# Side-chain replacements in a minibinder against PSF2

The target is the DNA replication complex GINS protein PSF2 from *Debaryomyces hansenii*.

Target sequence: MVLPAHLQNSLMPSEVSFLAENEYITILPRYSMKKLELIGTKVPTLRGMRREKIPIWIAVILKSQDKCNIVPPEWLNLIYLKEKYEEELKQPHKFSVLPWNWLEISKILLNKAADDLSDPTHQLRSIIQDLREIRLVKSRKGLKELNESNIQLDGLSLLEINELRPFVLTVMNKLRQLHESVNTKTDRGTGNDQDDDMYHDVSDNE

Starting binder sequence: NEEKRRELEKYIERAEQALDDFIEEFKEKVKNGGDPEEIKKAFRQLLEKLQEQFDKMKEVLKRN

Structure prediction before any mutation:
Amino acid sequence: MVLPAHLQNSLMPSEVSFLAENEYITILPRYSMKKLELIGTKVPTLRGMRREKIPIWIAVILKSQDKCNIVPPEWLNLIYLKEKYEEELKQPHKFSVLPWNWLEISKILLNKAADDLSDPTHQLRSIIQDLREIRLVKSRKGLKELNESNIQLDGLSLLEINELRPFVLTVMNKLRQLHESVNTKTDRGTGNDQDDDMYHDVSDNE
Amino acid sequence: NEEKRRELEKYIERAEQALDDFIEEFKEKVKNGGDPEEIKKAFRQLLEKLQEQFDKMKEVLKRN
């Protein structure tokens, strides 16, 4: 099978969204609702006004039907995210700790449950974008300056790794090409035949 | 020099293979309704493997 590697070996946004939607989230049901069994998922009897944990995709459906409120994750607020942004500034080689799928969960909740969030959506979208951008710049700088960088990758999320993959491949290919080019010039007639010194002997006394 | 270049190519290929292997495992587990915690564990293992290859490339570049 011949595969266009970059197309076949990347994660589609729908695949990343699908995984994030299967994460559990806390809701507050407005009404009691009977048990529901789905393929691969069981939703227990939901009791009105009692916190329950269910998959996000079910929570969004119930929210859209006005049957529950979503309790936001403890990290999805301006105060928390601004503190993480400050951590990014203070640690040029490390990433602040965020959930591995924080970008996709943020996108889902801002689009589908904005009125349950503790802060205005425009401000949340702004700080999320700032965090995304500073982490991307940090990643690209660390990879670009690999021989001088001490970058630690363990704080990157799934989506961020997927976005960096083409850049990593490009940087590594350029590193290989640059090293080959320098070796050809530096070796001065190494690698081929051999006799490139002889014509300029006389005039190189400059 | 040439040995240094060959070592860099080795680590670059290992990093590329680790990314490809994770993507294949991710897609297989998503298709089969896999446990998110297993996929999360595989993701952490990917980050560790990438870190290892990058650290090895840094050592080669430092050696002169």
């Amino acid at each position: 099978m011949v595969l266009p590697a970059h197309l076949q070996n990347s994660l589609m946004p729908s695949e990343v969204s699908f995984l994030a939607e299967n994460e559990y989230i806390t809701i507050l049901p407005r009404y009691s609702m009977k048990k529901l069994e789905l393929i691969g998922t069981k939703v227990p009897t939901l009791r009105g006004m009692r916190r329950e944990k269910i998959p996000i995709w079910i929570a969004v459906i119930l929210k859209s039907q006005d049957k529950c409120n979503i309790v936001p994750p403890e990290w999805l607020n301006l105060i928390y995210l601004k503190e993480k942004y400050e951590e990014e500034l203070k640690q040029p080689h490390k990433f602040s700790v965020l959930p591995w799928n924080w970008l996709e969960i943020s996108k889902i909740l801002l689009n589908k449950a904005a009125d349950d969030l503790s802060d205005p959506t425009h401000q949340l979208r702004s700080i999320i974008q700032d965090l995304r951008e500073i982490r991307l710049v940090k990643s690209r700088k660390g990879l670009k300056e690999l021989n001088e960088s001490n970058i630690q990758l363990d704080g990157l999320s799934l989506l961020e790794i997927n976005e960096l993959r083409p850049f990593v491949l490009t940087v590594m290919n350029k590193l290989r090409q640059l090293h080959e080019s320098v070796n050809t010039k530096t070796d001065r007639g190494t690698g081929n035949d051999q006799d490139d010194d002889m014509y300029h002997d006389v005039s190189d006394n400059e | 020099n040439e040995e240094k270049r060959r070592e860099l190519e080795k680590y670059i290929e290992r990093a590329e293979q680790a990314l490809d292997d994770f993507i294949e495992e991710f897609k297989e587990k998503v298709k089969n309704g896999g446990d998110p915690e297993e996929i999360k564990k595989a993701f952490r293992q990917l980050l560790e493997k990438l870190q290892e290859q990058f650290d090895k490339m840094k050592e080669v570049l430092k050696r002169n």

All structures and outcomes here are computed predictions, with no laboratory measurement behind them.

## 1. I39G

Ile39, in the binder's second helix, rests against target Leu19 and Trp100, and I39G removes its side chain. Predicted binding is about the same as for the starting design, which is kept. The variant cannot be placed reliably on the target, so contacts do not explain this tolerance.

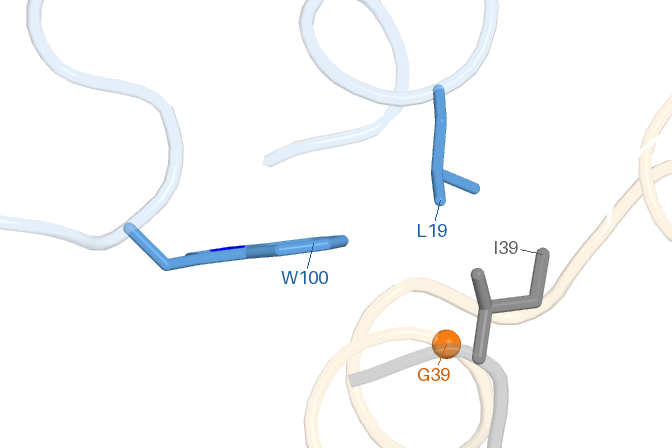
I39G near target Leu19 and Trp100, with the old side chain gray, the new residue orange and the target's residues blue. Throughout, dashed lines are the polar contacts of just the one model drawn; a bond that most other predictions lack is treated as absent in the text.

## 2. D20N+K40E

Binder Asp20, in the first helix, hydrogen-bonds to target Asn9 and forms a salt bridge with Arg165. Binder Lys40, in the second, lies against target Trp100. D20N+K40E neutralizes one charge and reverses the other, leaving predicted binding essentially unchanged. The new contacts are uncertain, and neither replacement is retained.

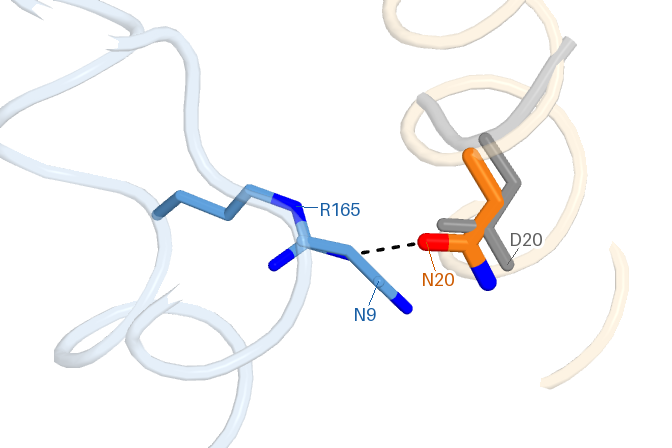
D20N beside target Asn9 and Arg165.

## 3. F22A+F26L

F22A+F26L takes two aromatic rings from the binder's first helix. Phe22 touches target Leu158, while Phe26 reaches target Leu11, Glu15, Leu19 and Leu158. The pair is predicted to impair binding, though with some doubt, and is dropped. No dependable arrangement emerges. Reduced cover for the target's leucines is a possible cause, but neither replacement can be singled out.

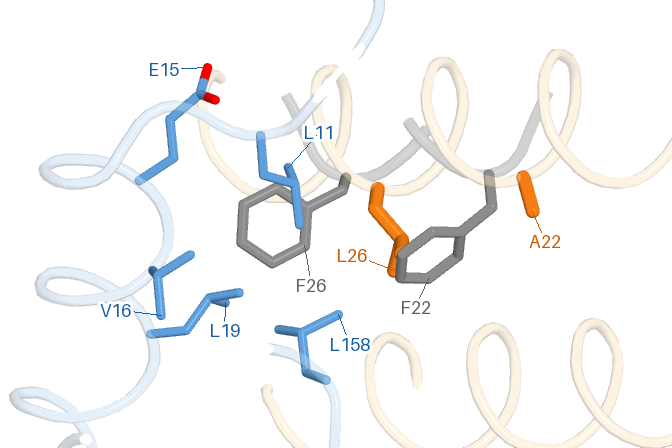
F22A+F26L with target Leu11, Glu15, Val16, Leu19 and Leu158.

## 4. N1T

Asn1, at the binder's nonhelical tip, only grazes target His179 and Asn183. N1T is predicted to impair binding, so the starting design stays. The position of the altered binder is unclear, and such marginal original contacts do not account for the result.

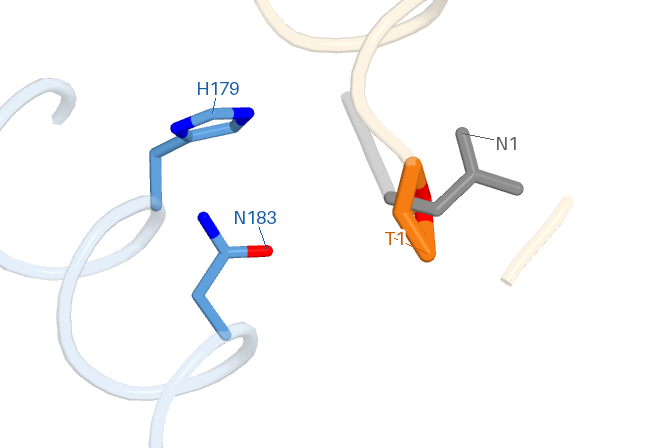
N1T near target His179 and Asn183.

## 5. K58I

Late in the second helix, binder Lys58 leans on target Leu146 and hydrogen-bonds to Asn150 and the backbone of Ser149. K58I substitutes a branched hydrocarbon. This is predicted to impair binding and is set aside. Although the new contacts are unresolved, isoleucine can form neither hydrogen bond and may lack the reach to compensate by packing against this target loop.

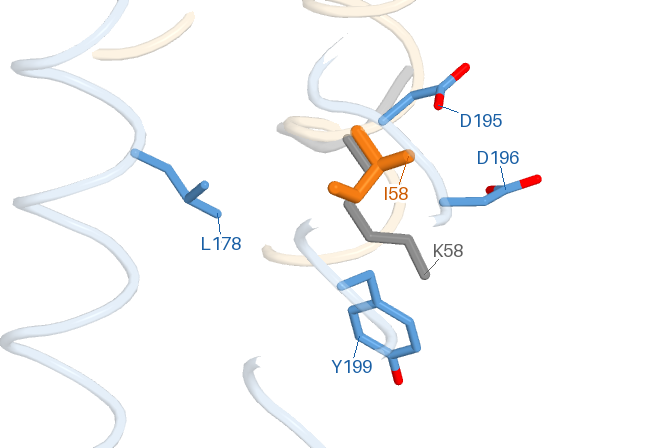
K58I with target Leu178, Asp195, Asp196 and Tyr199, the old binder superimposed on the new pose.

## 6. Q51S+L61D

In the second helix, binder Gln51 hydrogen-bonds to the backbone of target Ile151 and Leu153 and touches Gln152, while binder Leu61 meets target Asn147. Q51S+L61D is predicted to impair binding and is discarded. The complex has no well-defined geometry. Serine may be too short to reach the target backbone, or aspartate costly to shield from water; this design cannot separate the two.

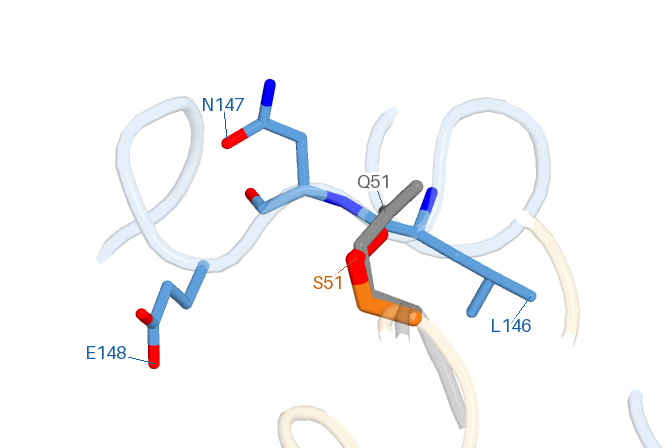
Q51S with target Leu146, Asn147 and Glu148, the old binder overlaid on the new pose.

## 7. Q51W

Q51W exchanges only binder Gln51, the partner of the backbone at target Ile151 and Leu153. The prediction is impaired binding, and glutamine stays. Where the tryptophan settles is uncertain. An amide can both donate and accept hydrogen bonds, which plausibly suits exposed backbone better than a bulky indole does.

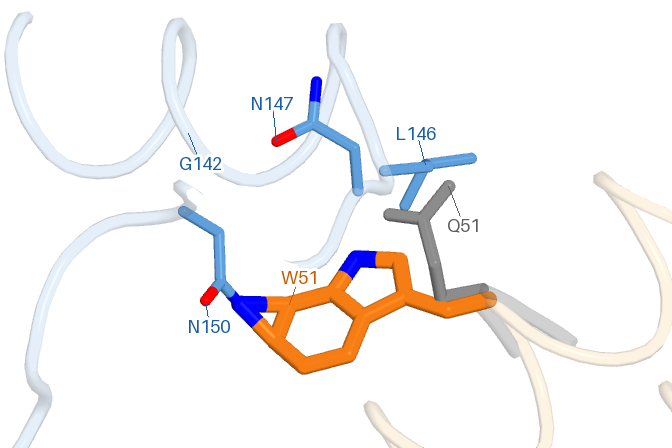
Q51W with target Gly142, Leu146, Asn147 and Asn150, the old binder aligned to the new pose.

## 8. M57V

Binder Met57 contacts target Leu146 from the second helix. Shortening it through M57V is predicted to impair binding, leaving the start as the best design so far. There is no trustworthy placement to inspect, but valine has less reach and a lower helix propensity than methionine, and either could matter.

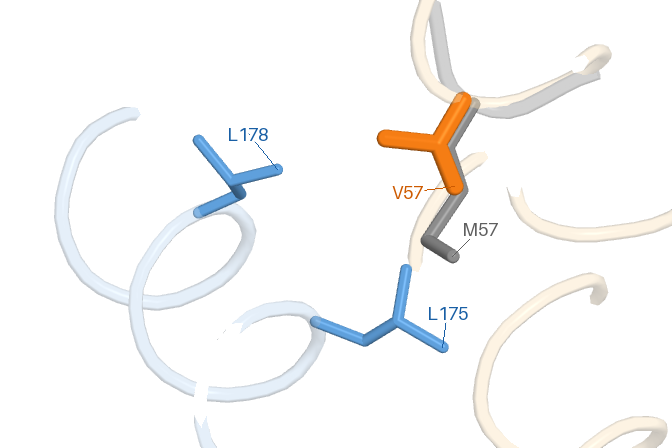
M57V with target Leu175 and Leu178, the old binder superimposed on the new pose.

## 9. F22I

F22I trades the ring of binder Phe22, which touches target Leu158, for a smaller, branched hydrophobic group. It is predicted to improve binding greatly and gives the best design so far.

Ile22 sits against target Ile161. Elsewhere, binder Ile12, Leu19 and Leu47 gain contacts with target Arg176, Val168 and Leu153, respectively, while some others lapse, including binder Phe26 with target Glu15. Isoleucine may let both helices seat better while preserving hydrophobic bulk that alanine lacks.

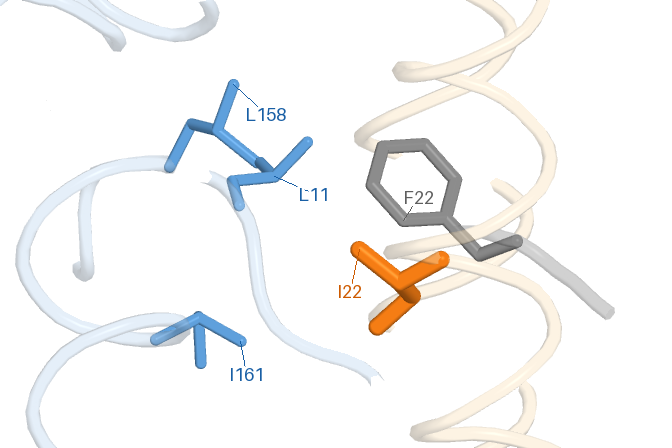
F22I among target Leu11, Leu158 and Ile161.

## 10. F54L

With F22I carried forward, binder Phe54 projects from the second helix toward target Leu143, Leu146, Leu153 and Val168. F54L keeps the position hydrophobic but reduces its size. The replacement is predicted to impair binding severely and is rejected. No clear binding mode remains, perhaps because leucine spans this broad patch less fully than a ring.

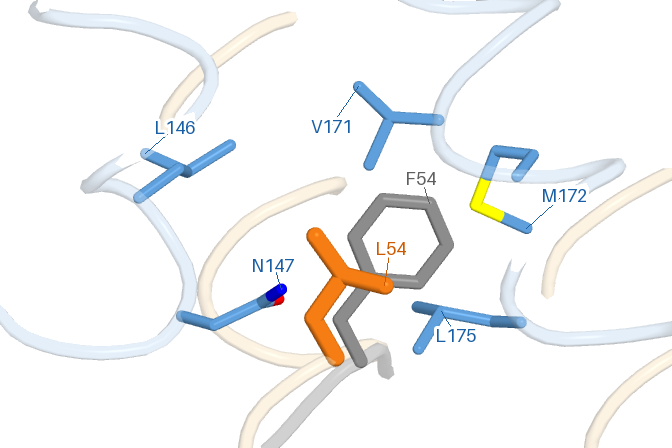
F54L with target Leu146, Asn147, Val171, Met172 and Leu175, the old binder overlaid on the new pose.

## 11. Q51N+F54L

Q51N+F54L shrinks two binder residues: Gln51, bonded to the backbone of target Ile151 and Leu153, and Phe54, on the adjoining hydrophobic patch. Together they are predicted to impair binding, so neither change is kept.

Asn51 holds the bond to target Leu153 but loses that to Ile151. Leu54 retains target Leu143 and Leu153 while giving up Leu146 and Val168. Shorter reach may explain the decline, despite a new salt bridge from binder Arg5 to target Glu180.

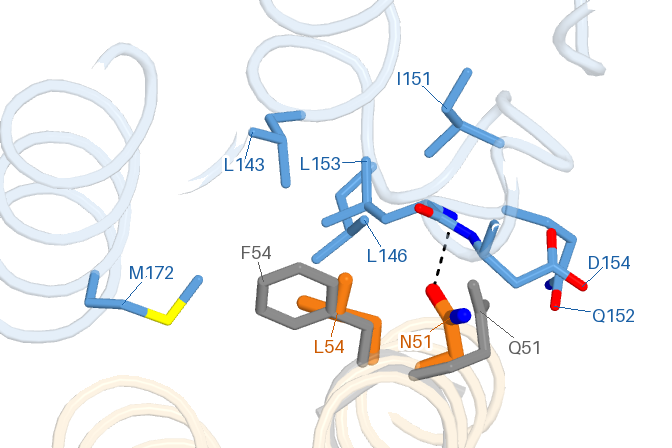
Q51N+F54L with target Leu143, Leu146, Ile151, Gln152, Leu153, Asp154 and Met172.

## 12. V30I+I39L

Binder Val30, late in the first helix, meets target Glu15, Phe18 and Leu19, and binder Ile39 meets target Trp100. V30I+I39L enlarges one and reshapes the other. The design is predicted to impair binding slightly and is not adopted. Ile30 keeps the same partners, whereas Leu39 only skims target Leu19 and Trp100. Crowding at 30 or looser packing at 39 could be responsible.

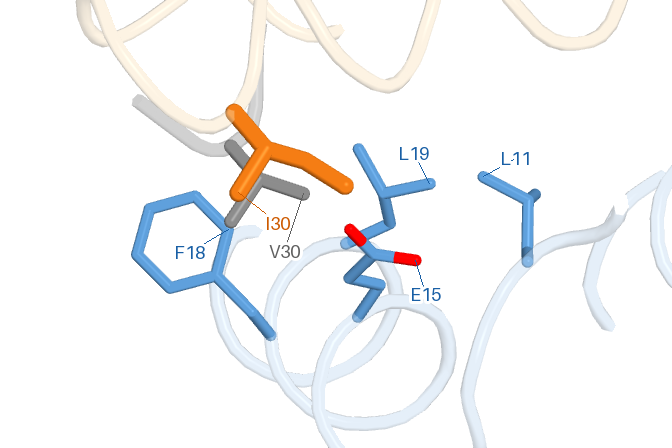
V30I beside target Leu11, Glu15, Phe18 and Leu19.

## 13. E9L+K27R

E9L+K27R alters the first helix. Binder Glu9 lies against target Arg176 in a salt bridge, and binder Lys27 touches target Glu15 and hydrogen-bonds to the backbone of Ser10. Predicted to improve binding slightly, the pair joins F22I in the best design so far.

Leu9 still contacts target Arg176, without the charge pairing. Arg27 preserves the backbone bond and adds contact with target Leu11 and a salt bridge to Glu15. These gains may outweigh the lost bridge, though each replacement's share is unknown.

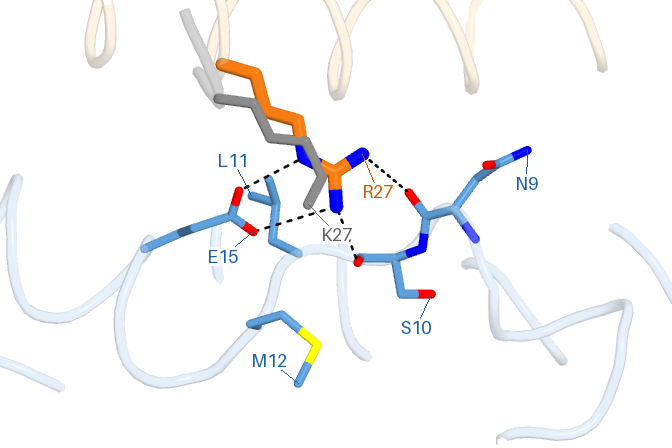
K27R with target Asn9, Ser10, Leu11, Met12 and Glu15.

## 14. Q51N+F54L

Q51N+F54L now enters the binder carrying Leu9 and Arg27. Here Gln51 still bonds to the backbone of target Ile151 and Leu153, and Phe54 covers target Leu143, Leu146, Leu153 and Val168. Predicted binding is about level, and the best design so far stands.

The shorter residues again lose target Ile151, Leu146 and Val168. However, binder Asn1 forms a backbone hydrogen bond with target Asn205, and binder Lys4 bonds to target Ser203. These contacts with the target's tail might offset the losses, so the cost of the pair appears to depend on context.

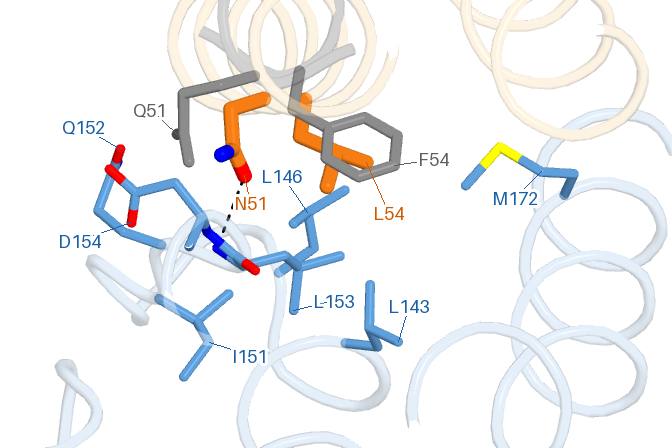
Q51N+F54L among target Leu143, Leu146, Ile151, Gln152, Leu153, Asp154 and Met172.

## 15. I39L+K58F

I39L+K58F changes opposite ends of the second helix. Binder Ile39 touches target Leu19 and Trp100. Binder Lys58 lies along target Asn147 and Ser149, hydrogen-bonding to Asn150 and the Ser149 backbone. The combination is predicted to improve binding, and both replacements are carried forward.

Leu39 keeps target Trp100, and Phe58 rests on target Ser149 and Asn150. Binder Pro36 and Phe43 gain target Glu23 and Trp100, respectively, although binder Phe54 loses target Leu146 and Val168. A broad ring against the loop may make up for lysine's hydrogen bonds where isoleucine does not, but neither replacement is tested alone.

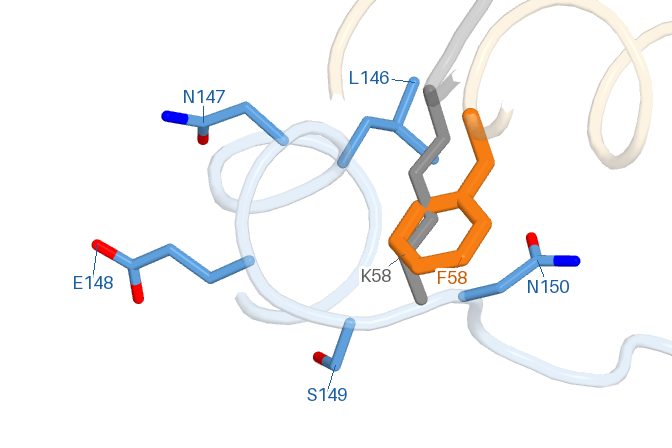
K58F beside target Leu146, Asn147, Glu148, Ser149 and Asn150.

## 16. P36V+F54L

Binder Pro36, at the start of the second helix, contacts target Glu23 and Tyr24, while binder Phe54 now meets target Leu143 and Leu153. P36V+F54L is predicted to impair binding and is left behind.

Val36 touches target Asn22, Glu23 and Trp100, and Leu54 keeps both partners. Binder Leu8, Leu9 and Glu16 lose target His179, Arg176 and Leu169, respectively. This suggests a shift in the seating of the first helix, which either replacement could cause.

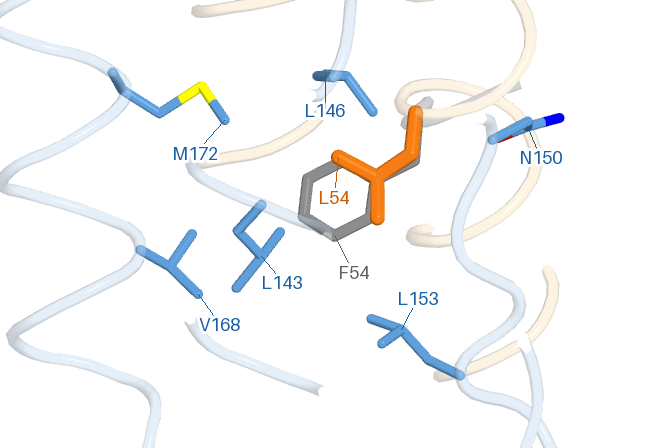
F54L with target Leu143, Leu146, Asn150, Leu153, Val168 and Met172.

## 17. K29F+K31H

Near the end of the binder's first helix, Lys29 just brushes target Leu19, and Lys31 has no lasting partner on the target. K29F+K31H puts rings at both positions. It is predicted to impair binding, so the lysines remain.

Phe29 reaches target Phe18 and Leu19, while His31 stays unengaged. Binder Leu19, Pro36 and Phe43 lose target Arg165, Glu23 and Leu156, respectively. Extra packing at the edge may come at the expense of the fit elsewhere.

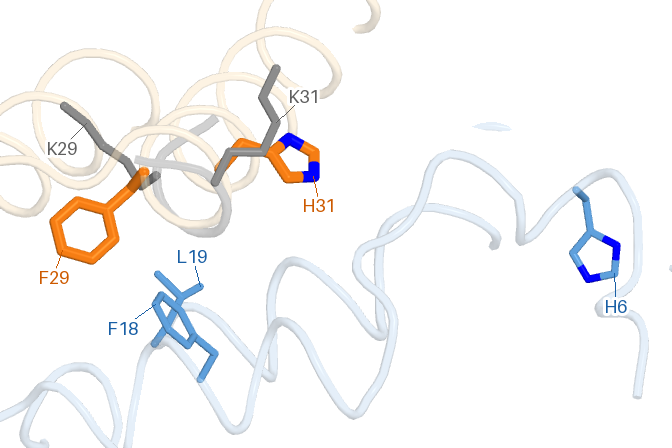
K29F+K31H with target His6, Phe18 and Leu19.

## 18. K29L+V30I

K29L+V30I changes binder Lys29, in glancing contact with target Leu19, and binder Val30, seated against target Glu15, Phe18 and Leu19. The pair is predicted to impair binding greatly and is not kept. The binder's placement becomes unreliable, so contacts offer no explanation. Both designs that make position 29 hydrophobic fare worse, hinting that lysine is useful there, although each has a second replacement.

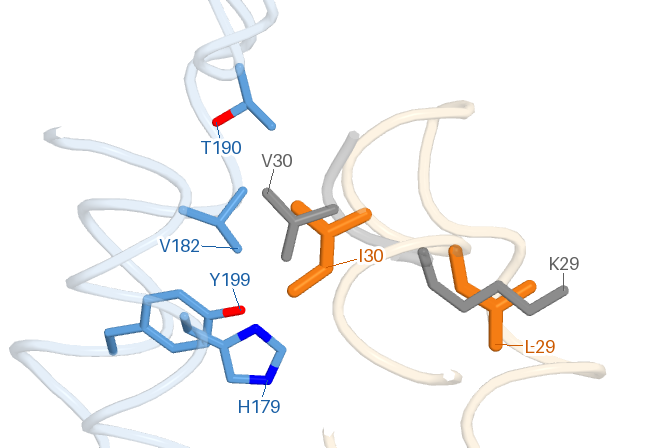
K29L+V30I with target His179, Val182, Thr190 and Tyr199, the old binder aligned to the new pose.

## The resulting binder

The best design overall is design 15, which carries E9L+F22I+K27R+I39L+K58F. These replacements are predicted to improve binding greatly over the start, and the interface is modelled with confidence.

Final binder sequence: NEEKRRELLKYIERAEQALDDIIEEFREKVKNGGDPEELKKAFRQLLEKLQEQFDKMFEVLKRN

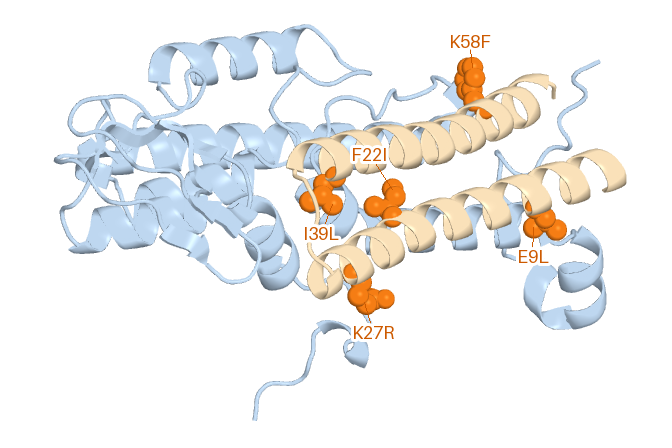
The final complex, with the target pale blue, the binder pale orange and the side chains that differ from the start as orange spheres.

## What PSF2 asks of a binder

The predictions favor a largely hydrophobic face spread over two helices. In the first, binder Ile12 covers target Met172, Leu175 and Arg176, while binder Ile23, Phe26 and Val30 together engage target Leu11, Phe18, Leu19 and Leu158. In the second, binder Leu39, Phe43 and Leu47 span target Trp100, Leu153, Leu158 and Ile161. Positions 12, 23, 43 and 47 are never varied, so their importance is inferred from contacts alone.

Shape appears to matter as much as hydrophobicity. The clearest preference is for isoleucine over phenylalanine at binder position 22, possibly an effect on seating, since Ile22 is not among the final design's main contacts. Phenylalanine is the safer choice at 54, against target Leu143 and Leu153, with leucine tolerated in only one combination and background. Methionine is preferred to valine at 57. Phenylalanine at 58 is favored in company with leucine at 39.

Among polar binder residues, the predictions favor Gln51, whose amide reaches the backbone of target Ile151 and Leu153. Arg27 with Leu9 brings a small advantage, although in the final complex the arginine bonds to the backbone of target Asn9 instead of pairing with Glu15. Binder Glu16 and Asp20 form salt bridges with target Arg176 and Arg165, but the neutral result of D20N+K40E suggests the latter is dispensable in the starting design.

The predictions argue against tryptophan at binder position 51, isoleucine at 58, threonine at 1 and the pair Q51S+L61D. They also disfavor every tested combination that adds hydrophobic bulk at 29 or 30, even when it creates new local contacts.